The target is a winged helix-turn-helix transcriptional regulator from Gammaproteobacteria: MTDSTLQTKNTASKAKSRVAPCFALSLRKANRVLTQFYDRDMSPHGIKITQFAILRAVYYLGEATNRSLQNVLVLDQTTLSRNLKPLLRDGYLETRPGRDKREKVLQLTAAGKQLFHAAAEDWQQTQSDLKALLGDELIAQLLTVGDAIVDLKDTSS

The starting design is a 66-residue minibinder: MSEKELIEKIMEKYERLFEAIGSKPRNKNGKVYTPEELKSEEIKKKVYEKARKYFSLDELEKFVEQ

Folding the sequences together gives this model.
């Protein structure tokens, strides 16, 4: 009749080992802290890091659709629209008909290109500061983990 | 355009495409492919597969024709 005691002791040990960190919460906390670093440096330009990322994506793509920006930035339509509105209002982005005419495309205005280049200098400084604070190995791990998690999404349609 | 033609055109604009995406394709060791590795047809196909996670065929064709 000793098997019950051993099972009880093993069950208590397994219960203690079942307390595990939440992967989603850990990433949410890390993202919030990183976003604060970038948003402080973006603040003199009147934009947030998400808006800088939009400008950067449009700059390198040349032109982009709402759909392509949602996919590239991994943003839902509501979040993308909210971030696009000030960029369009302030004259940094403009829309035009695409080659298909059915779909409007976004491109940078001359003012948008100037803003992107100016903000990119501060972005580079934030990148350098974070590399100094975290070290190259942690930054490489951050990028590897981020890519692995993003690769879980299904963009086929 | 054929898939092979599209892949070669994507490789011509590799830096712009993956700057827009915000990350470059990585090998199984987690390292970005070297310029020498990017000459391999096998690796070019993996680069294309990565781009297709973000863009449809039509979107990539429009991008390379700009």
């Amino acid at each position: 009749m000793t098997d019950s005691t051993l099972q009880t002791k093993n069950t208590a040990s397994k219960a203690k080992s079942r307390v595990a960190p939440c992967f989603a919460l850990s990433l949410r906390k890390a993202n919030r802290v990183l976003t604060q670093f970038y948003d402080r440096d973006m603040s003199p330009h009147g934009i947030k890091i998400t808006q800088f990322a939009i400008l950067r994506a449009v700059y390198y793509l040349g032109e982009a659709t709402n759909r392509s920006l949602q996919n590239v930035l991994v943003l839902d339509q509501t979040t993308l629209s909210r971030n696009l509105k000030p960029l369009l209002r302030d004259g940094y982005l403009e829309t035009r008909p695409g080659r298909d005419k059915r779909e409007k495309v976004l491109q940078l205005t001359a003012a948008g290109k100037q803003l992107f280049h100016a903000a990119a200098e501060d972005w580079q400084q934030t990148q350098s500061d974070l590399k100094a604070l975290l070290g190259d190995e942690l930054i490489a791990q951050l990028l590897t983990v981020g890519d692995a998690i993003v690769d879980l999404k299904d963009t086929s349609s | 355009m054929s898939e092979k033609e599209l892949i070669e055109k994507i490789m011509e604009k590799y830096e712009r495409l993956f700057e827009a995406i915000g990350s470059k394709p990585r090998n199984k060791n987690g390292k970005v492919y070297t310029p020498e590795e990017l000459k391999s047809e096998e690796i070019k196909k993996k680069v294309y597969e990565k781009a297709r996670k973000y863009f449809s065929l039509d979107e990539l064709e429009k991008f390379v024709e700009q």

The site combines a helical stretch of the target bearing R56, Y60, L61 and V72 with a C-terminal helix bearing L143, D147, V150 and D151. Structures and binding changes alike are computed, not measured in the lab. Each round mutates the incumbent, the best binder so far, and is judged against it.

Round 1 combines L17Y and E59G. In helix 1, L17 grazes target L61; in helix 4, E59 forms a salt bridge with target R67. With these mutations, predicted binding weakens sharply. Neither new residue holds a contact, and binder R26 loses its bridge to target D147. Glycine removes a charge and may destabilize the helix, but its effect cannot be separated from the tyrosine's.

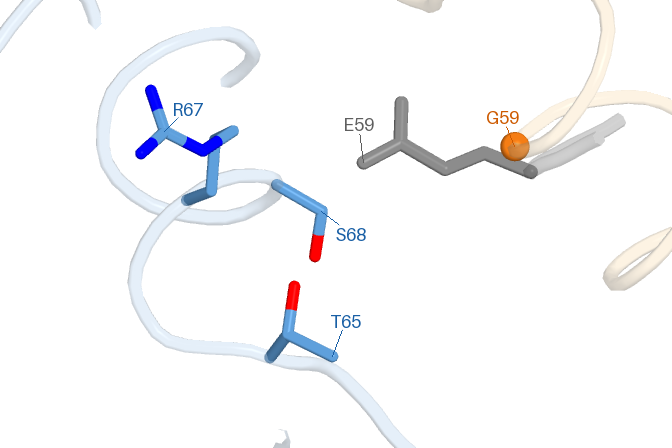
E59G near target T65, R67 and S68, with the old side chain gray, the new one orange and target residues blue. Only one of the repeated predictions is pictured each time, with dashes for its possible hydrogen bonds; some don't hold up in repeat predictions, and the text doesn't count them.

Round 2 makes R16K and R26Q. R16, in helix 1, lies against target Y60 and hydrogen-bonds to the backbone of Y59 and Y60, while loop residue R26 pairs with target D147. Under these mutations, computed affinity goes down. Both replacements merely brush the target, so the lost polar contacts may be responsible.

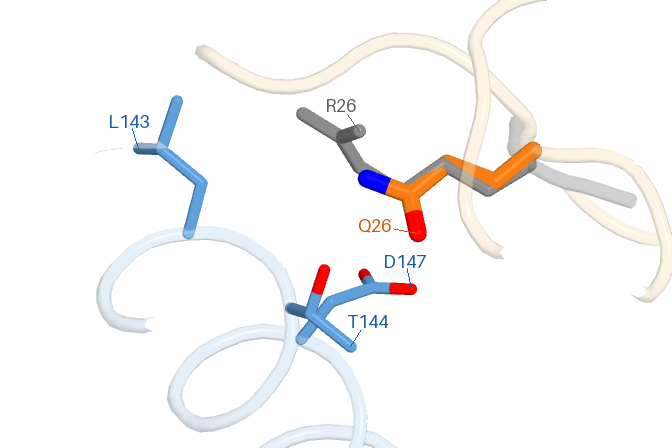
R26Q near target L143, T144 and D147.

Round 3 makes F55L and E59D. Loop residue F55 rests against target L61, S68 and V72, and E59 bridges to target R67. For this variant, predicted affinity improves, and it becomes the incumbent. L55 keeps S68 and V72 but releases L61, while D59 preserves the bridge. Smaller side chains may let the binder seat more comfortably, though neither mutation is tested alone.

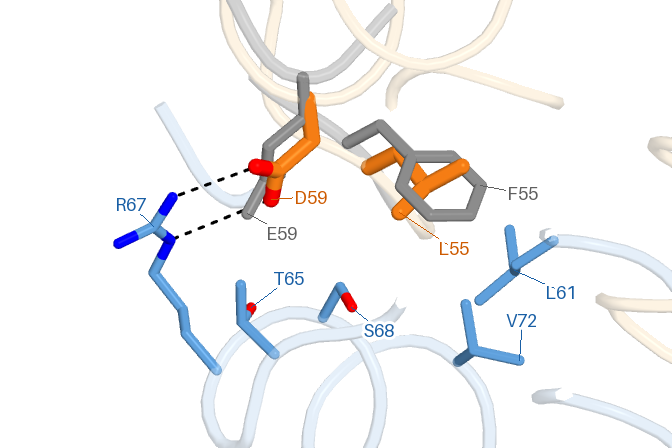
F55L and E59D near target L61, T65, R67, S68 and V72.

Round 4 makes Y54R, F63M and Q66R. Y54, in helix 3, lies against target V72, V150 and K153. F63, in helix 4, touches target L61, whose backbone accepts a hydrogen bond from terminal Q66. The modelled interaction loses much of its strength. R54 bridges to target D147 and D151 but leaves V72, M63 stays on L61, and R66 turns to target E63. New salt bridges apparently cannot repay the lost aromatic packing and backbone bond.

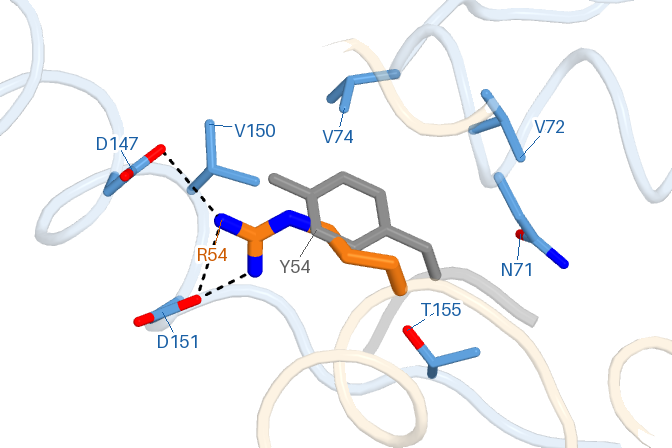
Y54R near target V72, D147, V150 and D151.

Round 5 makes E19L, R26Y, D59E and Q66N. E19, in helix 1, pairs with target R56 and leans on Y60. R26, D59 and Q66 engage target D147, R67 and the L61 backbone, respectively. Predicted affinity is diminished. E59 keeps its bridge, but L19 retains only Y60, and Y26 and N66 make glancing contacts. The loss of polar partners is a plausible cause.

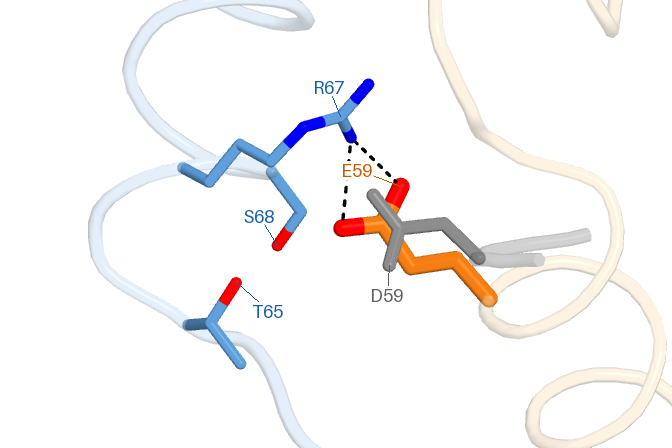
D59E near target T65, R67 and S68.

Round 6 pairs I21T with R26Y. I21, in helix 1, skims target V72, and R26 bridges to target D147. The changes seem to hurt predicted binding. T21 settles against V72, while Y26 only grazes target L143. Tyrosine may be a poor substitute for arginine here, or polar threonine may disturb the binder's own packing.

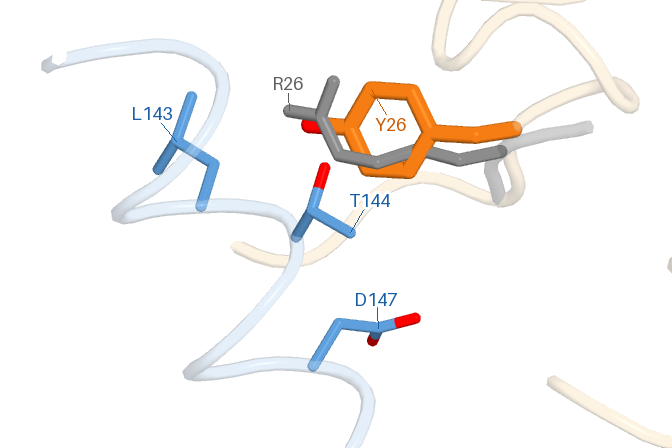
R26Y near target L143, T144 and D147.

Round 7 takes E19L and R26Y alone, replacing the partners of target R56 and D147. With this pair introduced, binding is expected to weaken. Both salt bridges vanish, although L19 still meets target Y60. The pair therefore suffices for a decline without the other mutations of round 5.

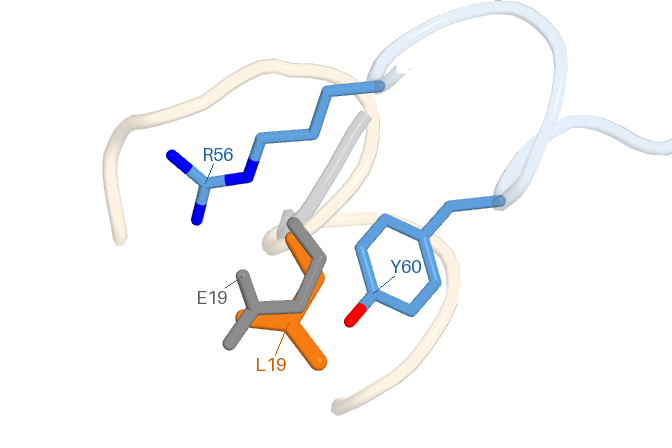
E19L near target R56 and Y60.

Round 8 makes A20L, Y54R, F63M and E65D. A20, in helix 1, nestles against target Y60 and L61. Y54 covers target V72, V150 and K153, F63 meets L61, and E65, in helix 4, brushes R99. Computed affinity goes down steeply. L20 additionally reaches target A57 and V72, R54 again trades V72 for the aspartates, M63 leaves L61, and D65 holds nothing. Y54R with F63M is shared with round 4, which casts suspicion on that pair.

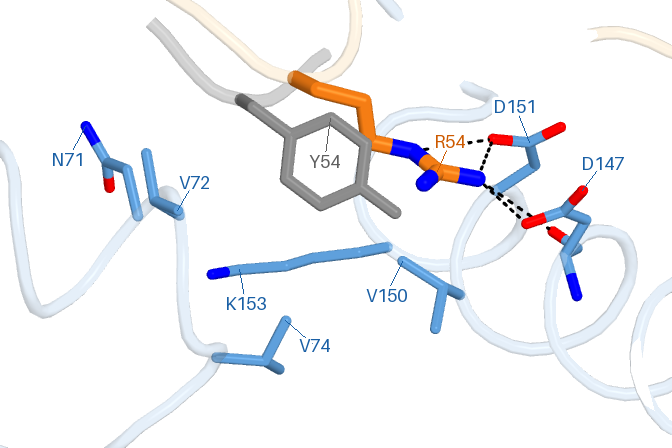
Y54R near target V72, D147, V150 and D151.

Round 9 makes the loop mutations S23Y and K24Q. S23 hydrogen-bonds to target D147, which K24 only skims. Predicted affinity holds steady, and the incumbent stays. Y23 lies against target L143 and D147, while Q24 has no lasting partner. Binder K50 replaces R26 in bridging to D147, suggesting that this acid can change partners at little cost.

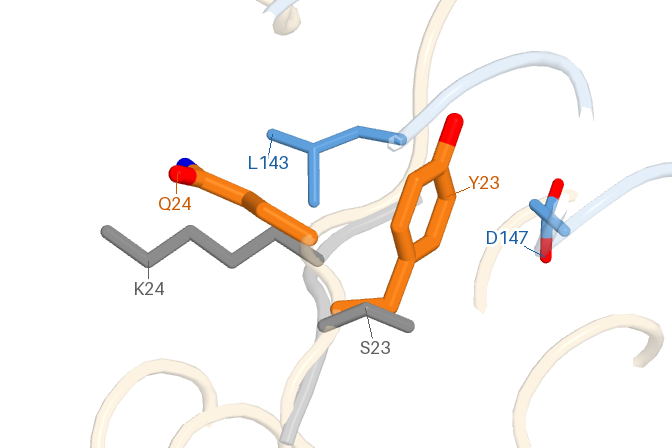
S23Y and K24Q near target L143 and D147.

Round 10 makes S23D, K24R and R52N. Here S23 bonds to target D147, K24 grazes it, and R52, in helix 3, grazes target T155. The modelled interaction keeps about the incumbent's strength. D23 brushes target L143, R24 and N52 make no stable contact, and binder K50 again takes over D147. These positions appear tolerant.

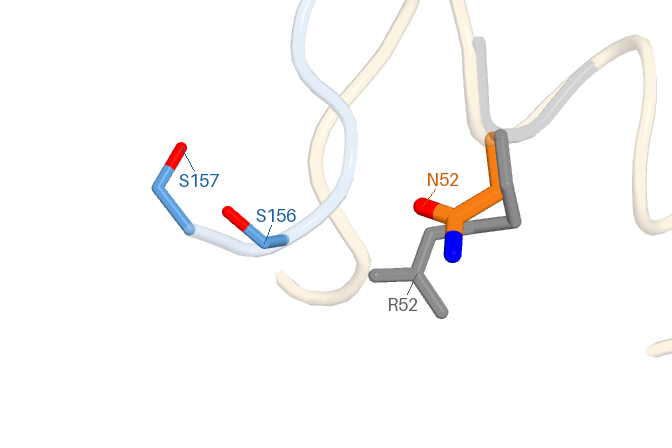
R52N near target S156 and S157.

Round 11 pairs A20V with F63Y. A20 touches target Y60 and L61, and F63 touches L61. Predicted affinity is greatly diminished. Both new residues keep the same partners, so the contacts do not explain the drop. Branched valine may fit poorly in a tight helical position, or the tyrosine hydroxyl may be unwelcome.

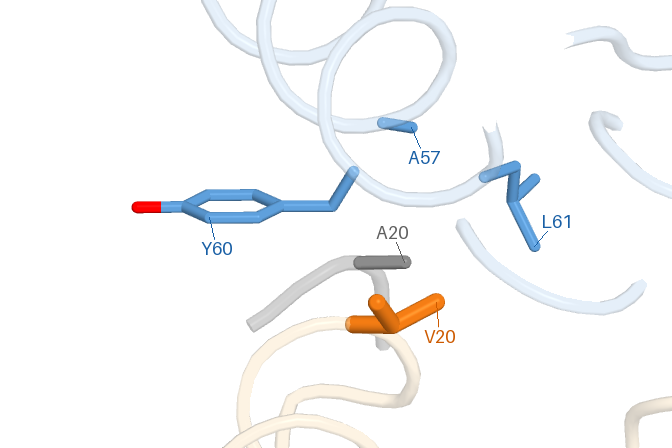
A20V near target A57, Y60 and L61.

Round 12 makes E19L, L55F, D59E and E65K. E19 engages target R56 and Y60, L55 meets S68 and V72, D59 pairs with R67, and E65 skims R99. The changes seem to hurt computed binding. F55 regains L61, but L19 and E59 form no salt bridges, and K65 makes no lasting contact. Undoing round 3 may contribute, as may the leucine at 19.

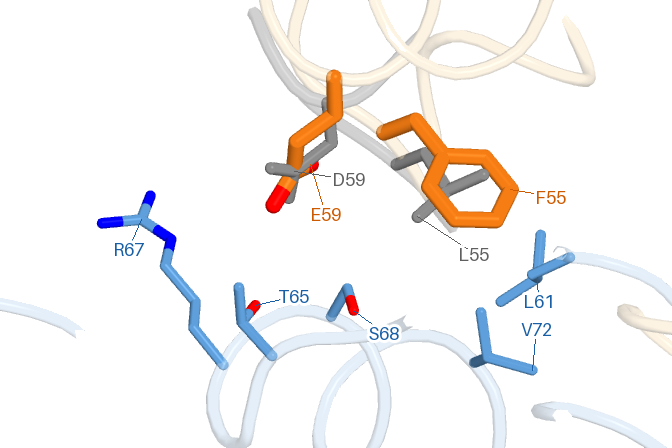
L55F and D59E near target L61, T65, R67, S68 and V72.

Round 13 pairs S23D with E65L. S23 bonds to target D147, and E65 lightly touches target R99. With these mutations, predicted binding stays about the same. D23 skims target L143, L65 has no partner, and binder K50 picks up D147 from R26. Neither original side chain seems essential.

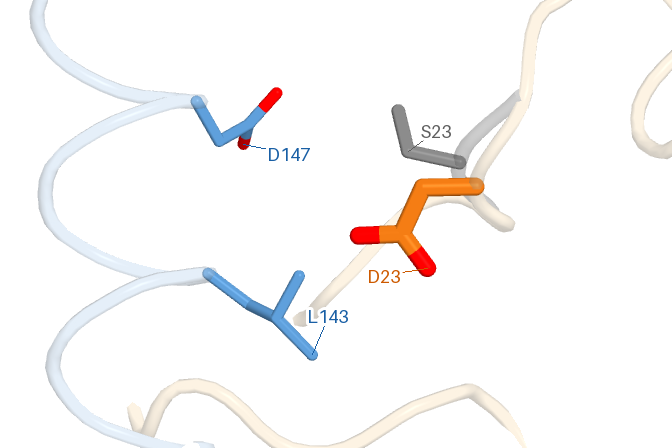
S23D near target L143 and D147.

Round 14 makes Y54F and F63Y. Y54 lies against target V72, V150 and K153, and F63 against L61. Computed affinity holds steady. F54 keeps both valines and Y63 keeps L61, suggesting that the ring at 54 matters more than its hydroxyl. Since F63Y is tolerated here, A20V becomes the likelier cause of the drop in round 11.

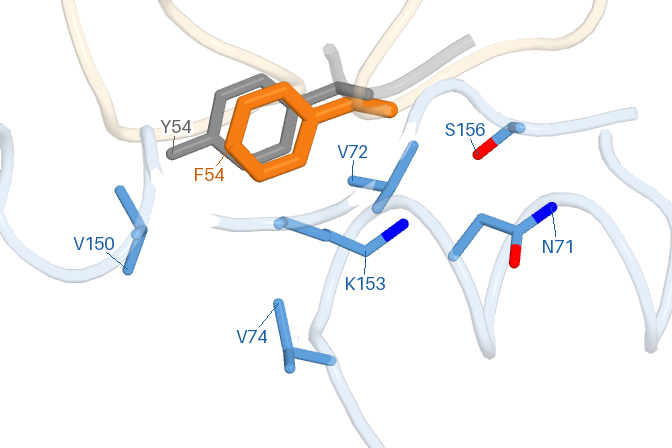
Y54F near target V72, V150 and K153.

Round 15 makes E19N, K24P and K53R. E19 pairs with target R56 and touches Y60, K24 grazes D147, and K53, in helix 3, makes backbone-mediated hydrogen bonds with target D151 and K153. Predicted affinity improves, and all three mutations are carried forward. N19 hydrogen-bonds to R56 through both side chain and backbone, so a charge seems unnecessary there. R53 adds packing and a salt bridge with D151, as binder K50 shifts to D147. P24 remains peripheral but may stiffen the loop. Their separate contributions are unknown.

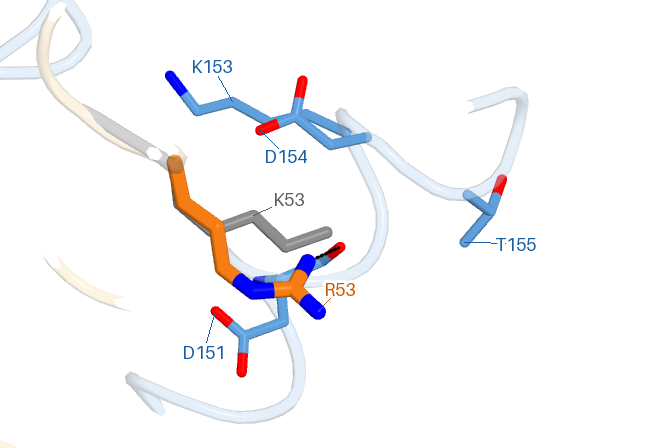
K53R near target D151, K153, D154 and T155.

Round 16 makes S23N and K45R. S23 bonds to target D147, while K45, in helix 3, has no stable target partner. The modelled interaction keeps its strength, leaving the incumbent in place. N23 retains D147 and also lies against target L143, bonding to its backbone; R45 remains unengaged. The loss of binder R26's bridge to D147 may offset the additions.

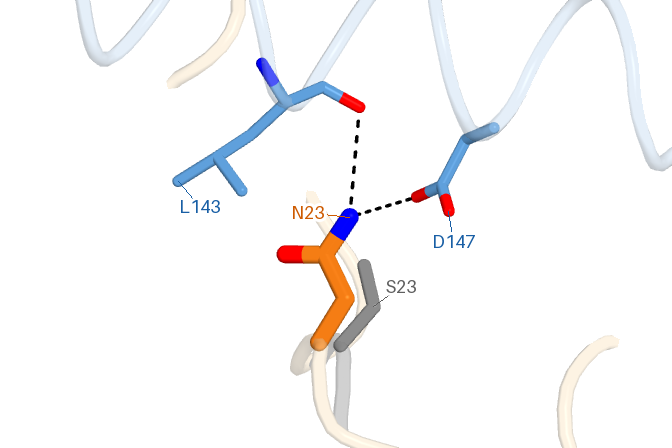
S23N near target L143 and D147.

Round 17 makes R16P, S23N, N27D and L55A. R16 touches target Y60 and bonds to the backbone of Y59 and Y60, S23 bonds to D147, loop residue N27 has no partner, and L55 meets S68 and V72. Predicted affinity improves, giving a new incumbent. P16 rests against Y60 without those hydrogen bonds, N23 engages target L143, and D27 and A55 hold no contact. Binder Y54 gains a backbone-to-backbone hydrogen bond with target V72, and K50 recovers D151. Trimming residue 55 may allow a closer approach, though no mutation is isolated.

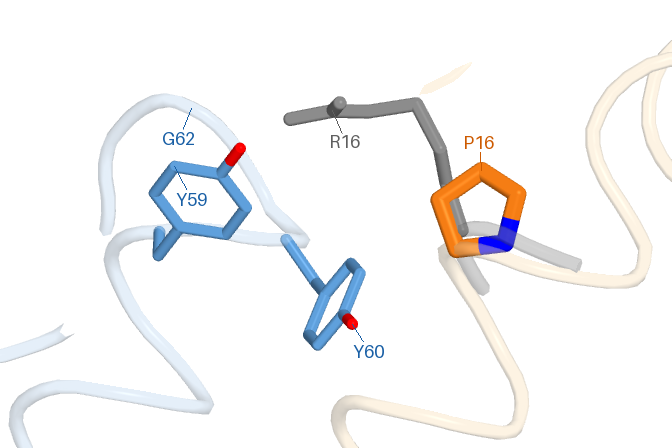
R16P near target Y59, Y60 and G62.

Round 18 makes L6I, N19L, N23G and Q66N. L6, in helix 1, has no target partner. N19 bonds to target R56, while N23 and Q66 bond to the backbones of target L143 and L61. The changes seem to hurt predicted binding badly. L19 keeps Y60 and the backbone bond to R56 but loses the side-chain bond, I6 and G23 make no stable contact, and N66 leaves L61. Removing these hydrogen bonds together probably accounts for much of the decline.

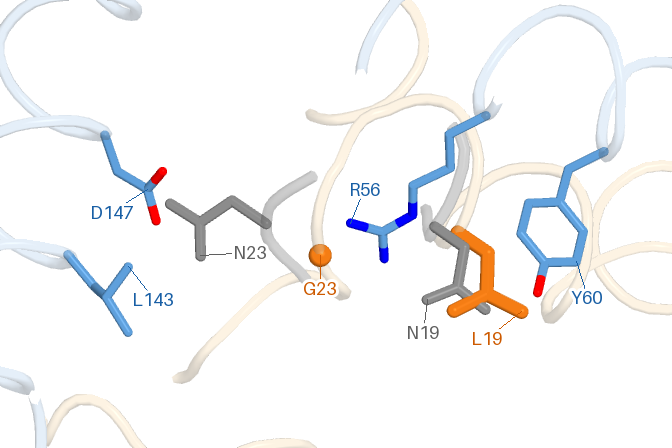
N19L and N23G near target R56, Y60, L143 and D147.

The best design overall comes from round 17 and differs from the start by R16P, E19N, S23N, K24P, N27D, K53R, F55A and E59D. It is predicted to bind far better than the start, with a confidently modelled interface: MSEKELIEKIMEKYEPLFNAIGNPPRDKNGKVYTPEELKSEEIKKKVYEKARRYASLDDLEKFVEQ

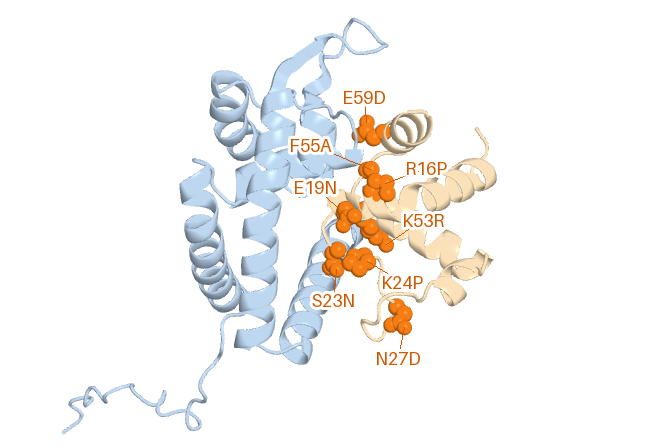
The final complex, with the target pale blue, the binder pale orange and side chains that differ from the start as orange spheres.

For this target, the predictions favor compact nonpolar contacts bordered by polar partners. On the binder, they favor an aromatic ring at 54 against target V72 and V150, another at 63 against L61, and alanine at 20 beside A57 and L61. Proline at 16 can cover target Y60. Position 19 suits a polar side chain that engages target R56, asparagine at the tolerant position 23 reaches L143, and glutamine at 66 reaches the L61 backbone. Basic residues at 50 and 53 complement target D147, D151 and D154, while K62 pairs with target E103. The better designs also have a smaller residue at 55 and aspartate at 59.

The predictions disfavor larger residues at binder position 20, leucine at 19, replacement of R26 or Q66, and Y54R together with F63M. All were tried in combinations, so these warnings are inferences. Above all, the models do not favor adding salt bridges at the expense of the aromatic contacts.